The binder covers a broad surface on a bacterial Schlafen group 3-like DNA/RNA helicase domain-containing protein: an exposed strand edge, the C-terminal tail beside it, and a neighbouring patch of aromatic and aliphatic side chains bordered by charged ones.

Target sequence: MGKGSERIGLVASSNAIRLKPEGIFVKGEIDPIYWFLKDKNDIRSSHYLEDVATEFDVQGLEIDWVGVCWDANFRFENGEWITYNFSGSKWQSVRDLERQKYIANSYRVLLTRGRQGVVIFVPEGDDADLTRPSSFYDGIYEFLKSCGIEEI

The starting design is a 92-residue minibinder: RAFSIPVGEDASEEEKEKRENMLEKLDEEGQESKIKLAAKLVLQEVFGKDLSEEEKEKKINKILDQYEELKEKVKGMSPSEILTFVKNLLLQ

Co-folded model of the target and the binder:
Amino acid sequence: MGKGSERIGLVASSNAIRLKPEGIFVKGEIDPIYWFLKDKNDIRSSHYLEDVATEFDVQGLEIDWVGVCWDANFRFENGEWITYNFSGSKWQSVRDLERQKYIANSYRVLLTRGRQGVVIFVPEGDDADLTRPSSFYDGIYEFLKSCGIEEI
Amino acid sequence: RAFSIPVGEDASEEEKEKRENMLEKLDEEGQESKIKLAAKLVLQEVFGKDLSEEEKEKKINKILDQYEELKEKVKGMSPSEILTFVKNLLLQ
Repeated sequence: MGKGSERIGLVASSNAIRLKPEGIFVKGEIDPIYWFLKDKNDIRSSHYLEDVATEFDVQGLEIDWVGVCWDANFRFENGEWITYNFSGSKWQSVRDLERQKYIANSYRVLLTRGRQGVVIFVPEGDDADLTRPSSFYDGIYEFLKSCGIEEI
Repeated sequence: RAFSIPVGEDASEEEKEKRENMLEKLDEEGQESKIKLAAKLVLQEVFGKDLSEEEKEKKINKILDQYEELKEKVKGMSPSEILTFVKNLLLQ
């Protein structure tokens, strides 16, 4: 830990819309004054870990430790990273190259917001729920494991 | 399931490099997919009614056979730059 007030917080892609069953609530309107500047005694701050920020909220700003919450909009399948958009009641693969780049870059932004480090959360999924079976997340897990990153 | 990558002043040099290495690997494995998709889009736009799906796949595979050379050339390109690059390869 640092010598001053260290800021920690949870972040997720703005398109990570199936995280609620994991207890992760991605908000569309984080108040940046409270999230970035208020201390751990304010439930709206990043320290409280209840409000999960998105790439829009954290672009150009850094915190000390970031928790990146991965969802099925960005998956590692058959040796490739594939992007998905949730439409109606299911994920559909993204065919537009600019949107694919946007989603991949949003994860890169999230992964670089922590100047002291990053923790990455990969859901286990639920095979009884067709929108988040374990197969959507296992490739992400195996990719991260293959990078030699410490599993905790 | 969770992973940790420390990168601050207290992290070892090996730990500090792991985030960057992961990001590089993510970019490299994504570039082949982007080249493949760009080739499909260009073939559909330029030759769509004139080529069968089998003929399109053959042209895509020919581009992908050059992937090791191509990945260095497209490194850092935007999606629009990749589309232009692949279009030039297909029209040469």

The binder's N-terminal strand forms backbone hydrogen bonds with target V118, I120 and V122, and with E150 and I152 in the target's tail. Its long first helix runs across target L111, F143 and W81 toward L97, where its third helix also meets the target.

All structures and binding outcomes here are computed predictions, not measurements. Each mutant is built on the running best, initially the starting design, and compared with it.

## Mutant 1: E29R

Binder E29, in the first helix, lies against target F76. With E29R in place, the binder is predicted to bind the target less well. The arginine cannot be placed reliably, so there are no new contacts to interpret. The charge reversal or the longer side chain may suit this spot poorly. The starting design stays.

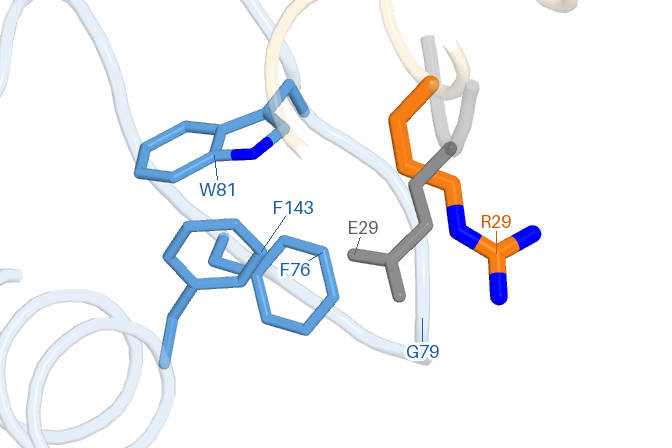
E29R near target F76, W81 and F143, with the old side chain gray, the new one orange and target residues blue. The close-ups each come from a single predicted structure, whose polar contacts are dashed; the text follows the consensus of the predictions, so the two can differ.

## Mutant 2: P6E/E29R

The same arginine now comes with a change at binder P6, a strand residue resting on target W65. With P6E/E29R applied, predicted binding is reduced. The positions of both new side chains are uncertain. Since E29R is unfavorable alone, this says little about P6E beyond its failure to rescue the arginine. Neither change is kept.

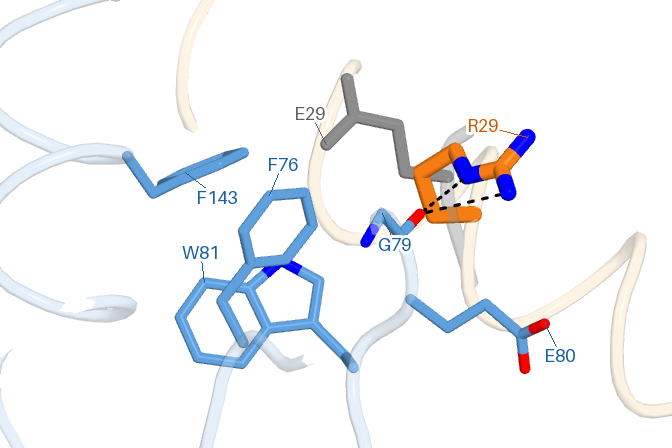
E29R in the double mutant, with target F76, E80, W81 and F143.

## Mutant 3: V7I

Binder V7, in the loop after the strand, touches target Q116 and shares a backbone hydrogen bond with it. V7I is expected to be on par with the running best. Isoleucine keeps the hydrogen bond and leans on target G117 instead, while binder I5 and P6 lose their packing against target V118 and W65. Other contacts appear, so the extra methyl group seems to rearrange things without a net gain. Valine stays.

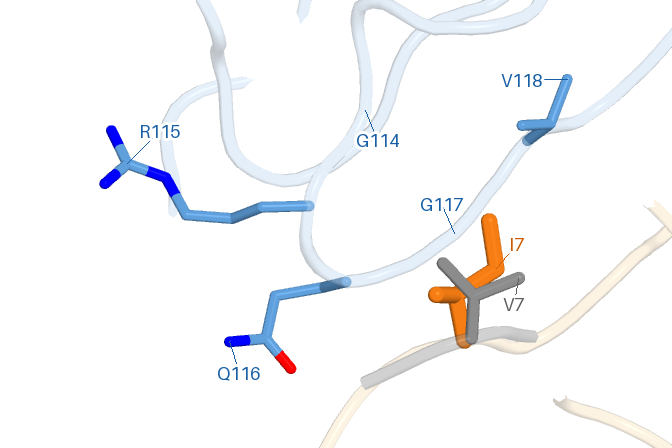
V7I beside target R115, Q116, G117 and V118.

## Mutant 4: G30S

Binder G30 sits within the first helix and has no consistent contact with the target. The G30S variant shows greatly improved binding in the prediction. Serine only grazes target F74, W81 and Q100, but further along the helix, binder S33, K36 and L41 now reach target W81, E80 and R95, respectively. Glycine is flexible and tends to destabilize helices, so a small side chain may steady this stretch and seat it better. G30S is carried forward.

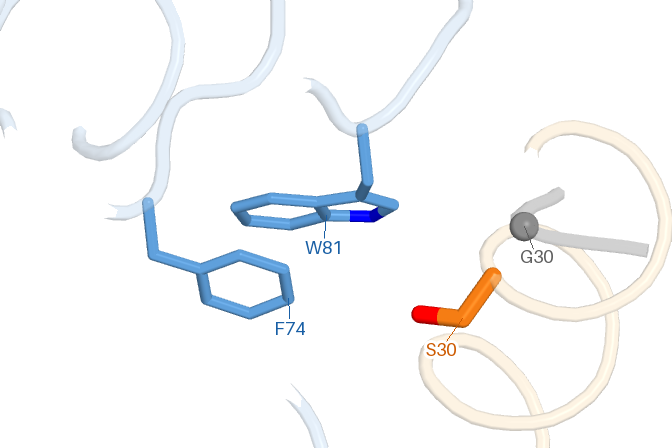
G30S next to target F74 and W81.

## Mutant 5: E29N/I82L

In the running best, binder E29 contacts target F76, and I82, in the third helix, contacts target L97. With both changes in place, the binder is modelled as binding less well. N29 touches target F76 and W81, but L82 loses L97, and binder S33 no longer packs against W81. Either the missing negative charge or the lost hydrophobic contact could be responsible. Both changes are dropped.

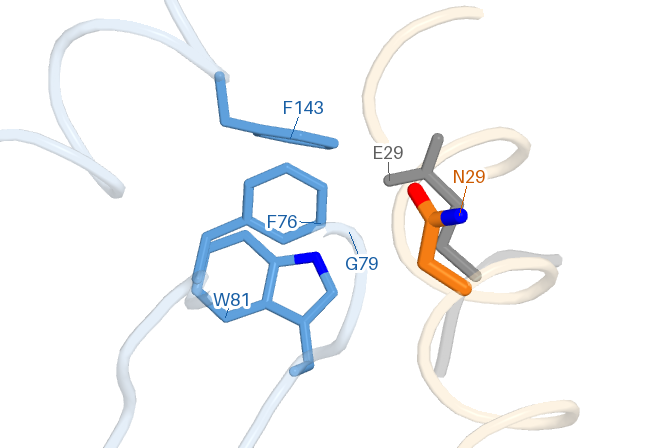
E29N with target F76, G79, W81 and F143.

## Mutant 6: E29D

Here binder E29, against target F76, is shortened by one carbon and keeps its charge. With E29D applied, computed binding is maintained. Aspartate still reaches F76. Alongside the arginine and asparagine results, this suggests that an acid suits the position and its exact length matters little, although asparagine is never tested alone. The running best keeps E29.

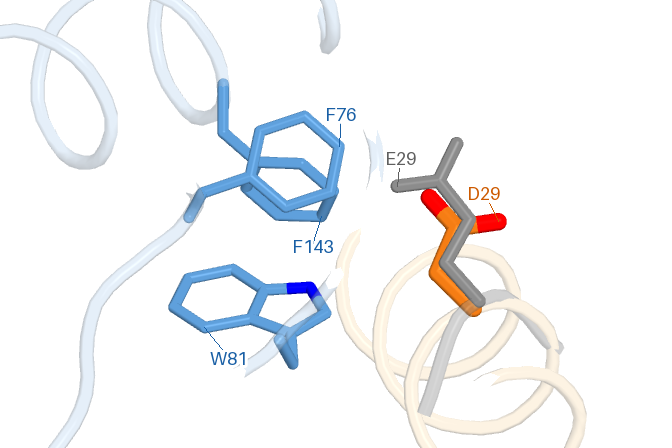
E29D with target F76, W81 and F143.

## Mutant 7: R1S

Binder R1 opens the strand with a salt bridge to target D138, hydrogen bonds to the backbone of V122 and P123, and packing against E124 and Y141. R1S is predicted to bind about as well as the running best. Serine retains the V122 and Y141 contacts, gives up the others and adds a hydrogen bond to target E151. That bond may compensate, or a salt bridge at the chain end may be worth little. R1 stays.

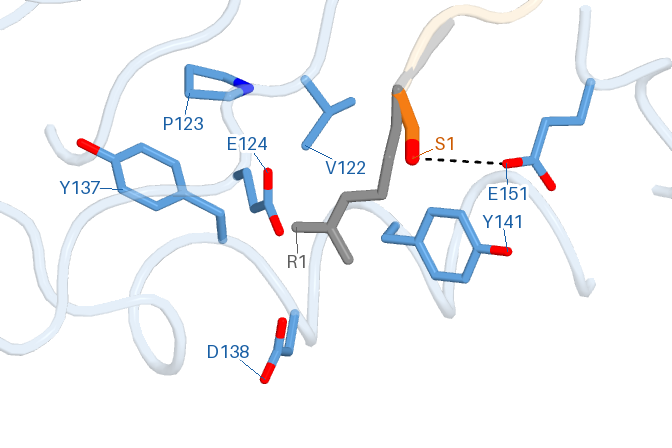
R1S among target V122, P123, E124, D138, Y141 and E151.

## Mutant 8: S4A

Binder S4 pairs its backbone with target E150 and lies against I152. The S4A variant shows essentially unchanged predicted binding. Alanine makes the same contacts, so the hydroxyl appears dispensable, as is reasonable for a strand residue that bonds through its main chain. The change is not adopted.

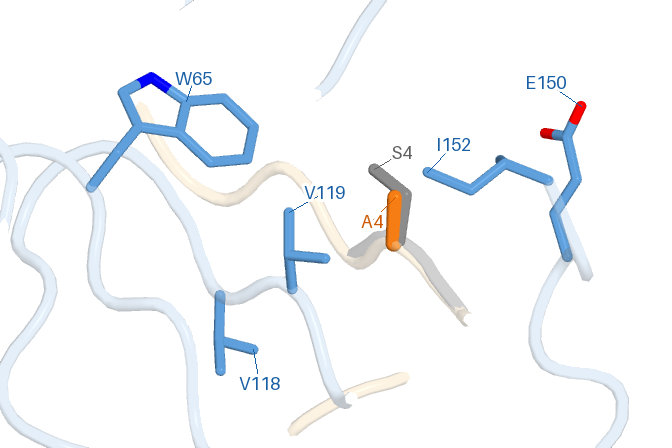
S4A with target W65, V118, V119, E150 and I152.

## Mutant 9: L37K

Binder L37, late in the first helix, nestles against target L97 and Q100. With L37K in place, the binder is expected to bind more weakly. Lysine finds no stable partner, and binder K25, E29 and S33 lose contacts with target S146, F76 and W81. Replacing a hydrophobic contact with a charged group probably loosens the helix well beyond this position. Leucine stays.

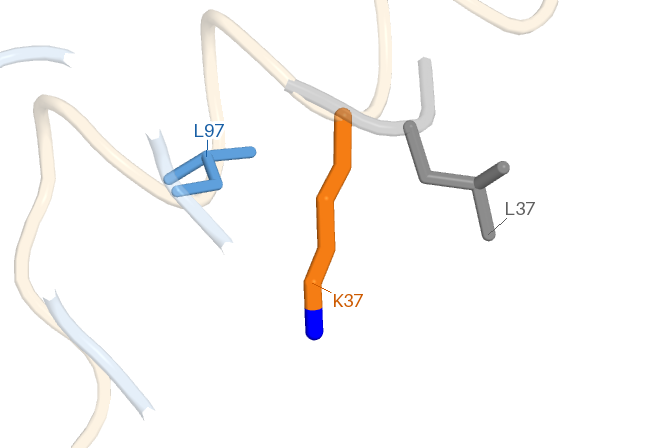
L37K near target L97, with the old binder laid onto the new pose.

## Mutant 10: S33E

Binder S33, in the first helix, sits against target W81 and hydrogen bonds to its backbone. With S33E applied, modelled binding is reduced. Glutamate trades those contacts for a salt bridge with target K101, and the distant binder residues I5, P6 and G8 lose contacts too. Its carboxylate cannot donate a hydrogen bond as a hydroxyl can, and its bulk may shift the whole binder. The change is discarded.

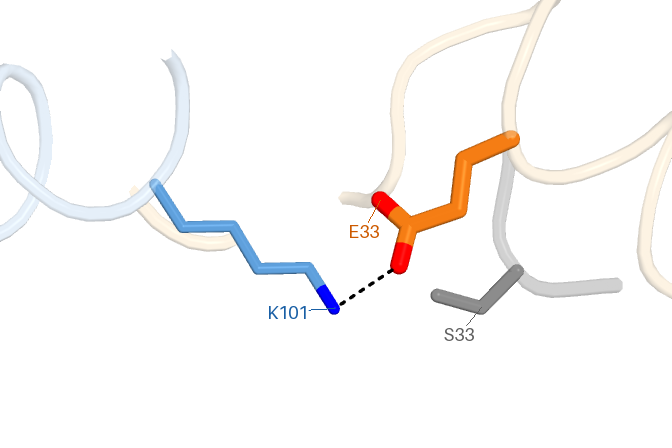
S33E and target K101, with the old binder superimposed on the new pose.

## Mutant 11: F3A/I82M

Binder F3 reaches from the strand into a pocket of target Y141, L144, K145, I149 and E151, while binder I82 touches target L97. F3A/I82M is predicted to be a far poorer binder than the running best. A3 keeps only the backbone bond to target I120, neighbouring S4 loses its bond to target E150, and M82 leaves L97. The emptied pocket is the likeliest cause, but the two changes cannot be separated here. Neither is kept.

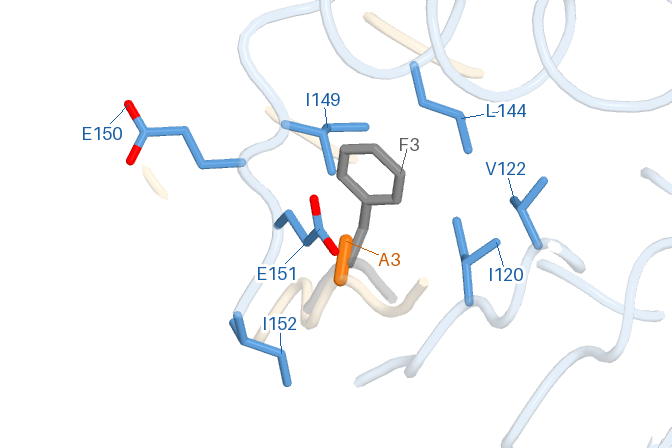
F3A with target I120, V122, L144, I149 and E151.

## Mutant 12: E32R

Binder E32, in the first helix, makes no lasting contact with the target. The E32R variant shows improved computed binding. Arginine has no steady partner either. Elsewhere, binder F3 gains a contact with target E150 and binder R19 loses its hydrogen bond to target L111, which does not explain the gain. Longer-range electrostatics or an effect on the helix itself are possibilities. E32R joins G30S in the running best.

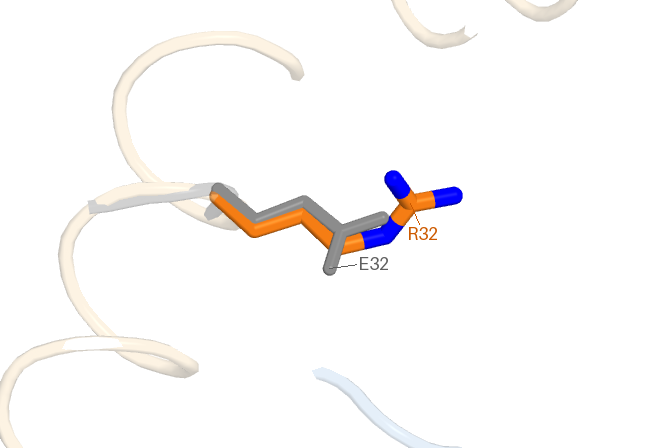
E32R, with no target residue close enough to be drawn.

## Mutant 13: K25Q

Binder K25, in the first helix, lies along target F143 and hydrogen bonds to S146. With K25Q in place, the binder is predicted to bind less well. Glutamine keeps F143 but misses S146, and binder P6 and G8 lose their contacts with target W65 and Q116. Lysine's reach or charge may help position the helix, and it is retained.

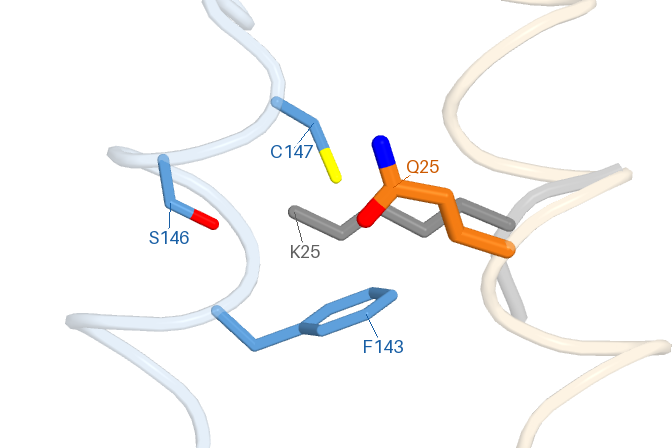
K25Q beside target F143, S146 and C147.

## Mutant 14: L26Q

Next along the helix, binder L26 sits in an aromatic cluster of target F74, W81 and F143. With L26Q applied, predicted binding is sharply reduced. Glutamine touches the same rings, so the trouble is probably chemical: burying an amide strips away its water, and these rings offer little hydrogen bonding in return. Leucine stays.

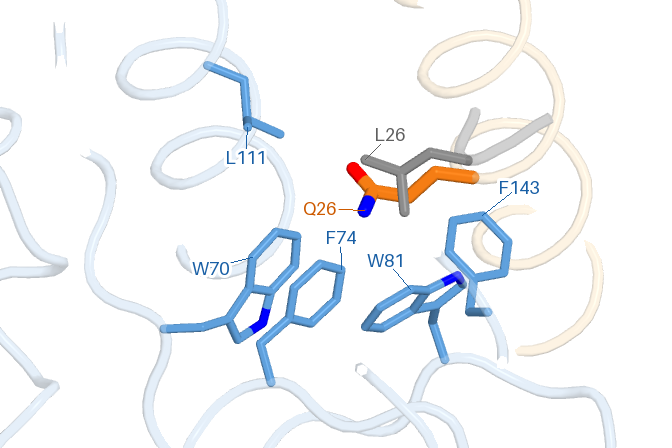
L26Q among target W70, F74, W81, L111 and F143.

## Mutant 15: L37I

Binder L37, against target L97 and Q100, is now swapped for its isomer. L37I is expected to bind far more weakly than the running best. Isoleucine keeps L97 but loses Q100, and binder A38 also loses touch with target L97. Branching nearer the backbone may spoil the fit and suit the helix less, though these modest contact losses do not fully explain so large a drop. Together with L37K, this suggests that shape matters as well as hydrophobicity. L37 is kept.

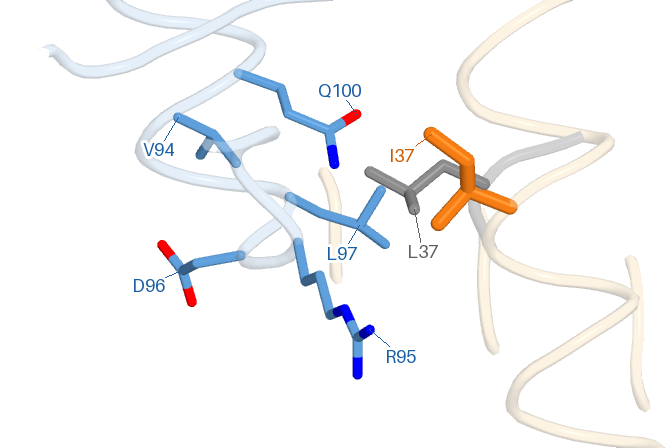
L37I with target R95, L97 and Q100.

## Mutant 16: R19F/K34L

Both positions lie in the binder's first helix, where R19 hydrogen bonds to the backbone of target G114 and K34 touches target Q100. The R19F/K34L variant shows improved modelled binding. F19 settles against target T112 and V118, L34 spans target L97, Q100 and K101, and binder K40 gains a salt bridge with target E80. Added nonpolar packing plausibly outweighs the lost hydrogen bond, but neither change can be credited alone. Both are carried forward.

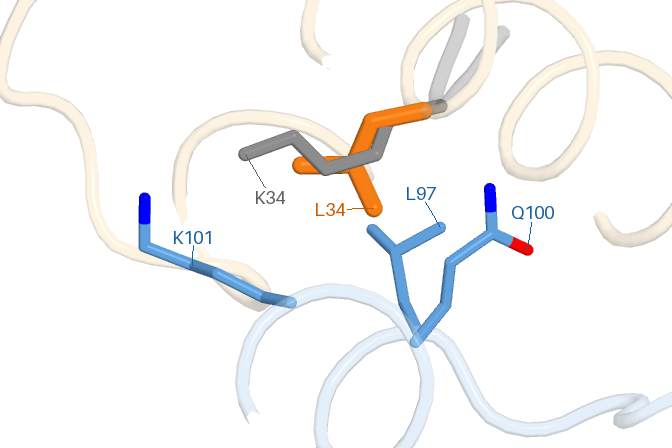
K34L with target L97, Q100 and K101.

## Mutant 17: L41W

Binder L41, further along the first helix, rests on target R95. With L41W in place, the binder is predicted to bind about the same. Tryptophan touches R95 and L97 and hydrogen bonds to the R95 backbone. However, binder A38 and I82 lose target L97, and the K40 salt bridge disappears. The large ring seems to gain contacts at its neighbours' expense, and leucine stays.

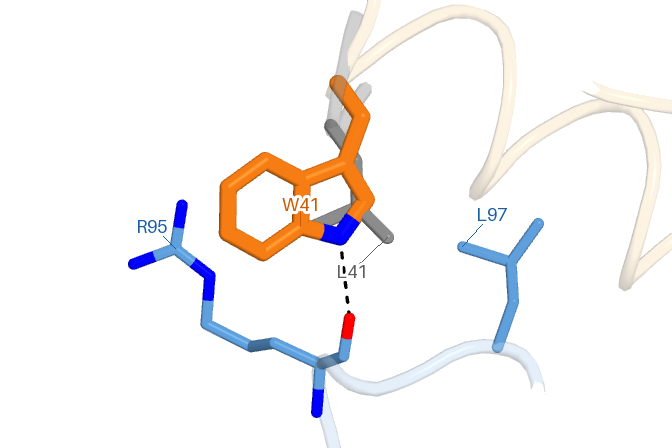
L41W next to target R95 and L97.

## Mutant 18: L34I/M77Y

Binder L34 contacts target L97, Q100 and K101, while M77, in a binder loop, only brushes K101. With L34I/M77Y applied, computed binding is maintained. Isoleucine keeps the same partners, and tyrosine remains as peripheral as methionine. Unless the changes offset each other, position 34 appears more tolerant of isoleucine than position 37. Neither is adopted.

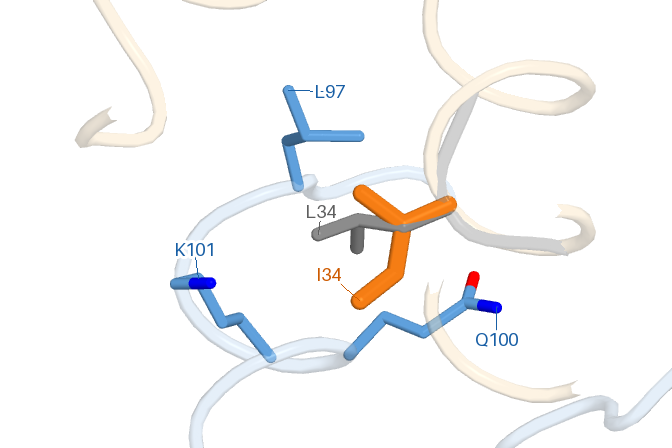
L34I with target L97, Q100 and K101.

## What this target wants from a binder

The best design overall is mutant 16, which carries R19F/G30S/E32R/K34L. It has a confidently modelled interface and is predicted to bind far better than the start.

Final sequence: RAFSIPVGEDASEEEKEKFENMLEKLDEESQRSLIKLAAKLVLQEVFGKDLSEEEKEKKINKILDQYEELKEKVKGMSPSEILTFVKNLLLQ

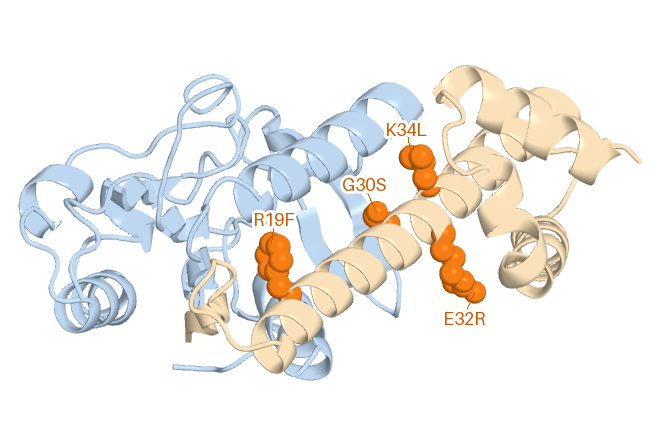
The final complex, with the target pale blue, the binder pale orange and side chains that differ from the start as orange spheres.

The predictions favor a strand paired with the target's V118 to V122 edge and tail, followed by a helix with well-fitted hydrophobic side chains. The clearest anchors are binder L26, against target W81 and F143, and binder L37, against target L97 and Q100. Binder F3, in the pocket around target Y141, L144 and I149, is probably another, although it is only changed in a pair.

Around these anchors, the predictions favor serine at binder positions 30 and 33, lysine at 25, an acid at 29 and, for reasons the contacts do not reveal, arginine at 32. They also favor phenylalanine at 19 together with leucine or isoleucine at 34. Positions 1, 4, 7 and 41 tolerate the substitutions tried.

They disfavor glycine at binder position 30, arginine at 29, glutamate at 33, and polar or charged replacements for the leucine anchors. At 37, even isoleucine carries a large predicted cost. A new salt bridge or a bigger side chain brings no predicted benefit here when it displaces contacts that already fit.